# Shaping a minibinder against a Colwellia glyoxalase-like protein

The target, a glyoxalase-like domain containing protein from Colwellia: MISNIILPTANISNAEIFYDALLGLFGAKKTRQNNSKILWKCRNDNVGLMVCEQNKSSLAKKNHSLTVALEADSPAEVTMIYQVALRLGATCAGKPITSDIGGHEAYFLDADKNKFGIIFSK

The starting design, an 87-residue minibinder: GIEEVRGILDELEKVMKGSPEARVIARAIRALLENEGTLNEGVLEALVDLLEMVARFEGDEEALRATRRLRRYVRELMREVRKRRAQ

The predicted pose of the binder on its target:
């Protein structure tokens, strides 16, 4: 099915710092890296997240309709992962909230406006 | 260095074993320690601040003392890292 999700960045060095910490919360480690691309994967997951450096012209043309949802194990973890992301330099795209069906979710943007959700589902 | 910071994180995880918040923050710091080349003092300080806030909210004095030790070791680690980068 899905091999890797590929996201753009204007600054691979800044993205490395952000994603090492964020994805490390889920046990992901860098598995491939060069001057313009970094891939993180969890040992037991088939799907990785790759970040590729792109010029400003390419990034200016991007549509921000995609959201990458990462699973948390509890409402407290959703809130705390969201707070960690903000300390890493993310901006809020949706404060932590409990859904009507008892789930919990929060959203943020990285420095390149890539949108992430942290989701807990009962 | 890095091993001293890891040791304090181990201590904090034991002291705060019932805190999912502390576990998340400690894992974030531990993940950053895996790549010395990208360590950032501002980011590490912000995560230590967040851990301190959790310890205060839970009223855990042992965790507060350990968090203050963690901050000291993080600062020493970053001093060492800066020296290596200047060489």
């Amino acid at each position: 099915m899905i091999s890797n999700i590929i996201l753009p960045t204007a600054n691979i060095s800044n993205a490395e710092i952000f994603y090492d910490a964020l994805l490390g919360l889920f046990g992901a480690k860098k598995t491939r890296q060069n001057n313009s691309k970094i891939l993180w994967k969890c040992r037991n997951d088939n799907v990785g997240l790759m970040v590729c450096e792109q010029n400003k012209s390419s990034l200016a043309k991007k549509n921000h309709s995609l959201t990458v949802a990462l699973e948390a194990d509890s409402p407290a973890e959703v809130t705390m992962i969201y707070q960690v992301a903000l300390r890493l330099g993310a901006t809020c795209a949706g404060k932590p909230i409990t859904s009507d069906i008892g789930g919990h979710e929060a959203y943020f943007l990285d420095a390149d406006k890539n949108k992430f959700g942290i989701i807990f589902s009962k | 260095g890095i091993e001293e910071v890891r040791g304090i994180l181990d201590e904090l995880e034991k002291v705060m074993k019932g805190s999912p918040e502390a576990r998340v923050i400690a894992r974030a710091i531990r993940a950053l320690l895996e790549n010395e080349g990208t360590l950032n003092e501002g980011v590490l300080e912000a995560l230590v601040d967040l851990l301190e806030m959790v310890a205060r909210f839970e009223g855990d004095e042992e965790a507060l003392r350990a968090t203050r030790r963690l901050r000291r070791y993080v600062r020493e680690l970053m001093r060492e890292v800066r020296k290596r980068r200047a060489q």

The site lay mainly on two helical stretches of the target, one including A21 and L25, the other running from A76 to L88. Nonpolar residues such as L25, M80, I81 and V84 sat alongside charged ones such as E77 and R87.

The starting binder met this surface chiefly with its second and third helices. From helix 2, E21, V24 and I25 lay against target M80, R23 formed a salt bridge with target E77, and R27 hydrogen-bonded to the backbone of target L25. From helix 3, A46 contacted target R87, L47 rested on V84, and L50 covered M80, Q83 and V84.

Every structure and every change in binding described here comes from computation, not from measurement.

## 1. P20S

P20S left predicted affinity essentially unchanged from the starting design. The proline, in binder helix 2, had only grazed target A76 and E77, and serine made similarly faint contact with those residues and S74. Trading a rigid ring for a small polar side chain apparently mattered little at this edge of the interface. The substitution was not kept.

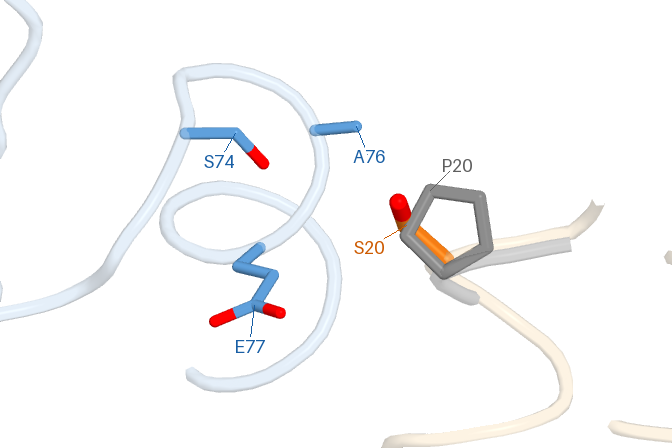
P20S near target S74, A76 and E77, with the old side chain in gray, the new one in orange and target residues in blue. Throughout, dashed lines are the polar contacts of just the one model drawn; the description keeps to bonds found in a majority of the models.

## 2. A28M

With A28M, predicted affinity increased. Alanine in helix 2 had scarcely reached target A21, L25 and V84, whereas the longer, flexible methionine settled against L25 and I81, plausibly filling nonpolar space.

The binder also shifted on the target. Binder R27 replaced R23 as the salt-bridge partner of target E77, binder V24 left target L25 and I81 and gained A76, and binder V43 met target A21. The benefit may therefore reflect both the new packing and the new position. This became the best design so far.

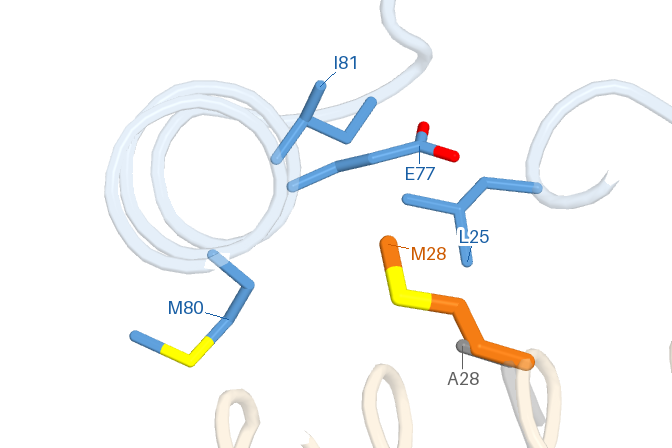
A28M with target L25, E77, M80 and I81, the old binder superimposed on the new pose.

## 3. A31N

Adding A31N raised predicted affinity greatly. The alanine, further along helix 2, had no consistent contact with the target. Asparagine hydrogen-bonded to the backbone of target L25 and lay against G27. A short amide is well suited to pairing with exposed backbone, and glycine has no side chain to obstruct its approach, which probably explains the gain. The best design so far now carried A28M/A31N.

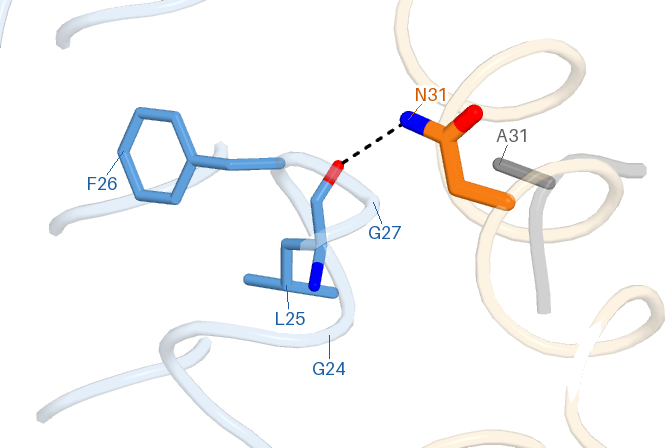
A31N beside target G24, L25, F26 and G27.

## 4. E21P

The E21P design was predicted to bind far worse than the best design so far. Both glutamate and proline at this helix 2 position only brushed target A76 and M80, though binder L50 lost its contact with target Q83. The local contacts do not explain so large a drop. Proline lacks a backbone NH and restricts backbone geometry, so it may have disturbed the helix. Glutamate stayed.

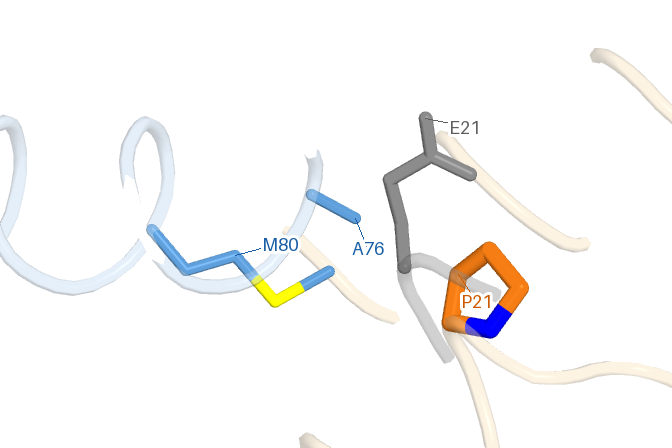
E21P next to target A76 and M80.

## 5. E34Y

Predicted affinity was lower with E34Y. The glutamate, at the end of binder helix 2, had lightly touched target K29, while tyrosine found no lasting partner. Losing a weak attraction to the lysine could have contributed, but the contact was too faint to support a firm explanation. The substitution was dropped.

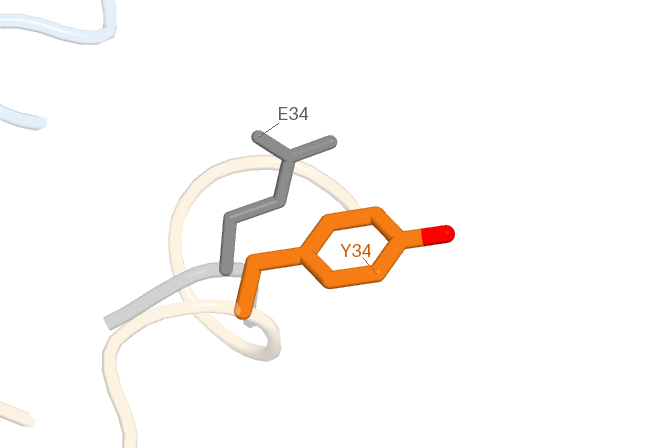
E34Y on the binder, with no target residue close enough to be drawn.

## 6. L47A

L47A caused a large decrease in predicted affinity. Leucine in binder helix 3 had rested on target V84, and alanine made no sustained contact at all. Binder V24 also came away from target A76. Shortening the side chain probably left a gap over a nonpolar part of the site, and leucine was retained.

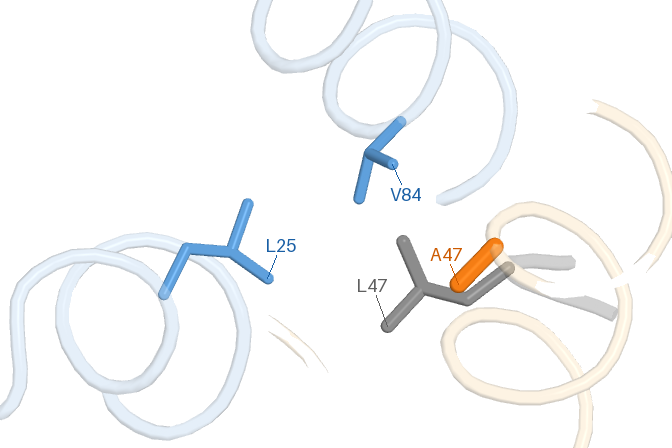
L47A opposite target L25 and V84.

## 7. L47M

L47M was also predicted to bind much worse than the best design so far. Methionine only skimmed target L25 and V84, and the contacts of binder V43 with target A21 and binder L50 with target Q83 disappeared. Methionine is nonpolar and close to leucine in size, but it is unbranched. Together with the alanine result, this suggests that the position depended on leucine's particular shape, so L47 remained.

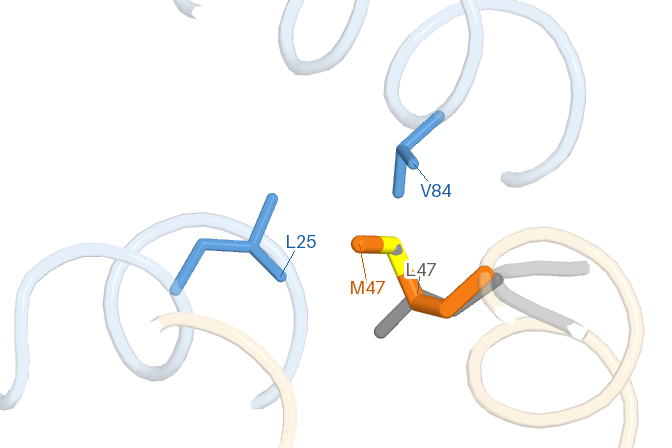
L47M opposite target L25 and V84.

## 8. L50Y

Predicted affinity fell sharply with L50Y. Leucine in helix 3 had spanned target M80, Q83 and R87, but tyrosine held only M80, and binder L47 lost its packing against target V84. New contacts from binder R27 to target D73 and binder M28 to target E77 did not compensate. The larger, rigid ring seems to have kept helix 3 from seating closely, and it was not carried forward.

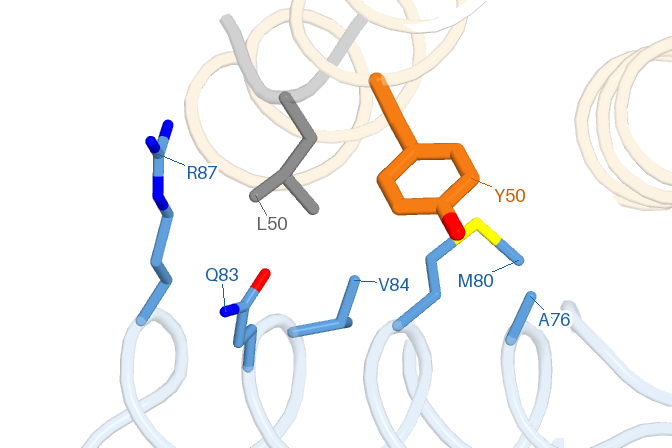
L50Y among target A76, M80, Q83, V84 and R87.

## 9. V24E

V24E gave a much lower predicted affinity. Valine in helix 2 had nestled against target A76, E77 and M80. Glutamate kept A76 and E77 and added a hydrogen bond to S74, but it lost M80 and brought a negative charge close to that of E77.

Elsewhere, binder V43 gained target L25 and binder A46 gained target V84. However, binder M28 left target I81, and binder N31 lost both its backbone hydrogen bond and its contact with target G27. The long, charged side chain appears to have unsettled helix 2, and it was discarded.

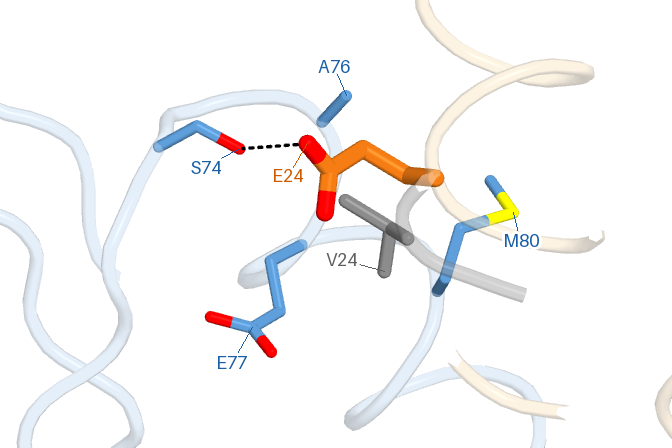
V24E with target S74, A76, E77 and M80.

## 10. V24Q

The V24Q design was predicted to bind far worse than the one with valine. Glutamine gave up the close packing and made only glancing contact with target D73, S74 and E77. Binder R27 gained a salt bridge to target D73 and binder V43 moved from target A21 to V84, while binder L47 and L50 lost target V84 and Q83, respectively.

Because glutamine is neutral, charge repulsion cannot account for both results at position 24. More likely, this spot needed a compact, nonpolar side chain. Valine stayed.

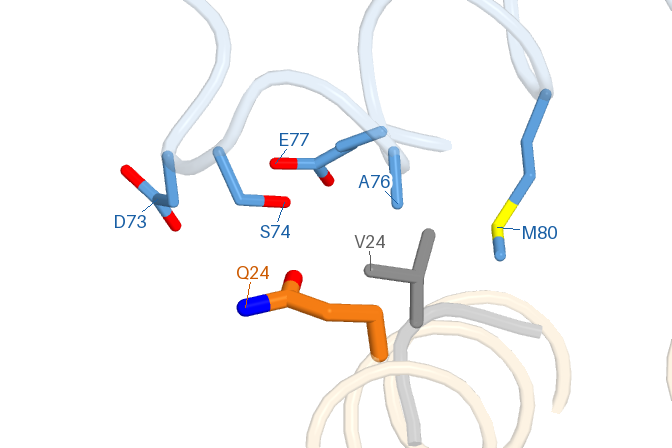
V24Q with target D73, S74, A76, E77 and M80.

## 11. R27K

R27K increased predicted affinity. Arginine in helix 2 had formed a salt bridge with target E77, and lysine bridged to both D73 and E77. The charge was the same, so the advantage probably came from geometry, with lysine's compact amino group fitting between the carboxylates while the rest of the interface held. The best design so far became R27K/A28M/A31N.

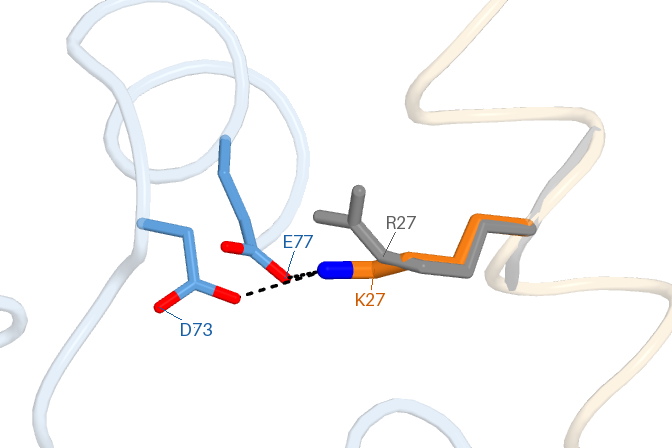
R27K facing target D73 and E77.

## 12. A46G

With A46G, predicted affinity decreased steeply. Alanine in helix 3 had pressed against target R87, which glycine hardly touched. Binder V43 moved from target A21 to L88, binder E21 lost target A76, and binder L50 lost target Q83. Glycine both removes a packing methyl group and makes a helix less stable, and either effect could have loosened the interface. Alanine was kept.

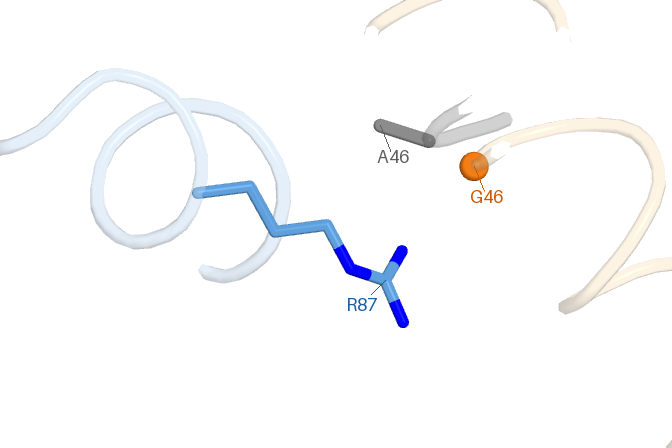
A46G beside target R87.

## 13. K83R

K83R made no appreciable difference to predicted affinity. The position lay in binder helix 4, where neither lysine nor arginine had a steady contact with the target. A neutral result is unsurprising for a swap that preserves charge away from the interface, and the best design so far stood.

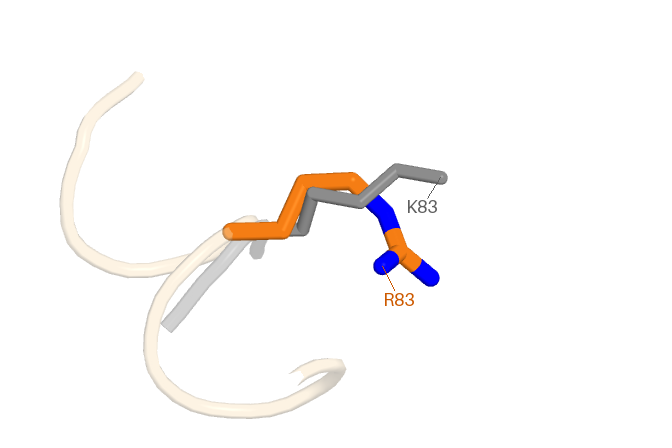
K83R on the binder, with no target residue near enough to be drawn.

## 14. V43L

The V43L design was predicted to bind worse. Valine in helix 3 had contacted target A21, and leucine reached L25 as well. However, binder L32 lost target L25, binder A46 lost target R87, and binder L47 lost target V84. The extra bulk seems to have won a local contact by displacing its neighbours, so valine remained.

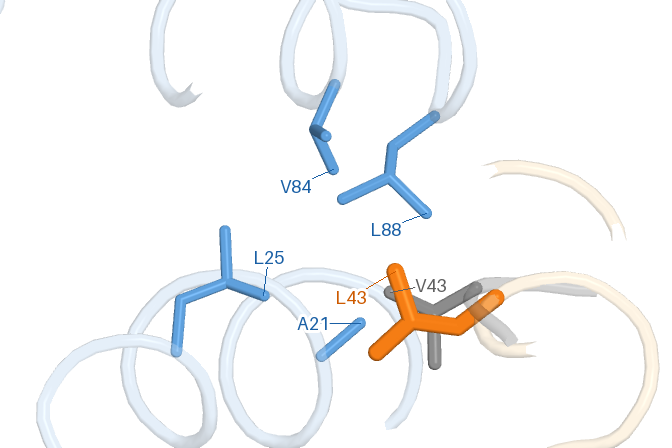
V43L with target A21, L25, V84 and L88.

## 15. N35T

Predicted affinity was far lower with N35T. In the loop after binder helix 2, asparagine and threonine both lay against target K29, and the only contact lost was between binder E21 and target A76. That hardly explains the size of the effect. Asparagine can adopt backbone conformations that β-branched threonine disfavors, so the loop's shape may have been responsible. The substitution was not adopted.

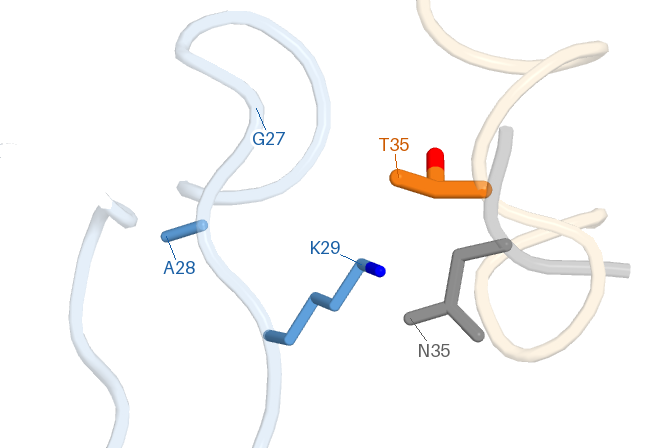
N35T near target G27, A28 and K29.

## 16. M28I

M28I lowered predicted affinity substantially. Methionine in helix 2 had been packed against target L25, M80 and I81, whereas isoleucine only grazed L25, E77 and M80. Binder N31 lost its hold on target L25 and G27, and binder E21 lost target A76. Since alanine had also made only faint contact here, methionine's reach and flexibility probably mattered more than nonpolar character alone. Methionine was retained.

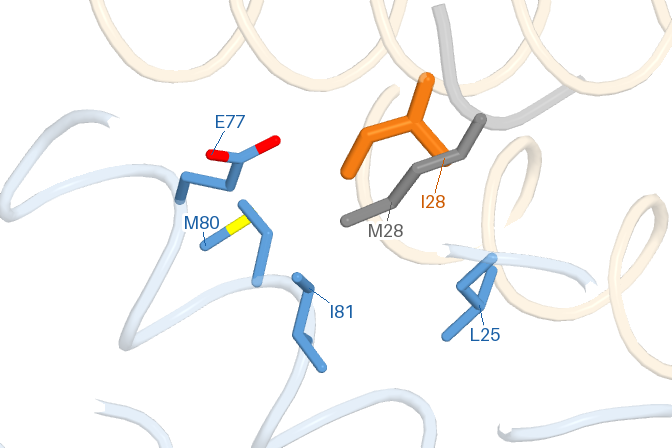
M28I with target L25, E77, M80 and I81.

## The final design

The best design overall carried R27K/A28M/A31N. It was predicted to bind far better than the starting design, and its interface was modelled with confidence.

Its sequence: GIEEVRGILDELEKVMKGSPEARVIAKMIRNLLENEGTLNEGVLEALVDLLEMVARFEGDEEALRATRRLRRYVRELMREVRKRRAQ

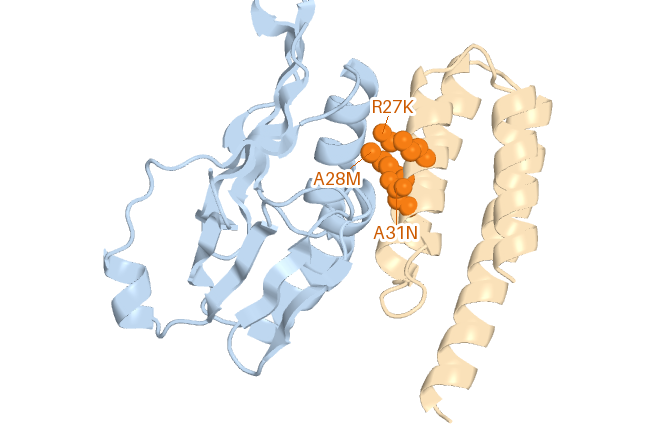
The final complex, with the target in pale blue, the binder in pale orange and the side chains at R27K/A28M/A31N as orange spheres.

## What this target wants from a binder

The predictions favor a closely fitted nonpolar centre over target L25, M80, I81 and V84. On binder helix 2, that means a compact valine at 24 and a long, flexible methionine at 28. On helix 3, it means leucines at 47 and 50, flanked by valine at 43 and alanine at 46.

Around this centre, the predictions favor well-placed polar groups: lysine at binder position 27 for target D73 and E77, and asparagine at 31 for the backbone of target L25. Binder D49 also paired with target R87 in the final model, though its contribution was not tested.

They argue against long polar side chains at binder position 24, added bulk at 43 or 50, and shorter or differently shaped side chains at 28 or 47. Proline at 21, tyrosine at 34, threonine at 35 and glycine at 46 were also disfavored, while the substitutions at 20 and 83 mattered little. Across these models, a new contact tended to help when the rest of the interface stayed well seated.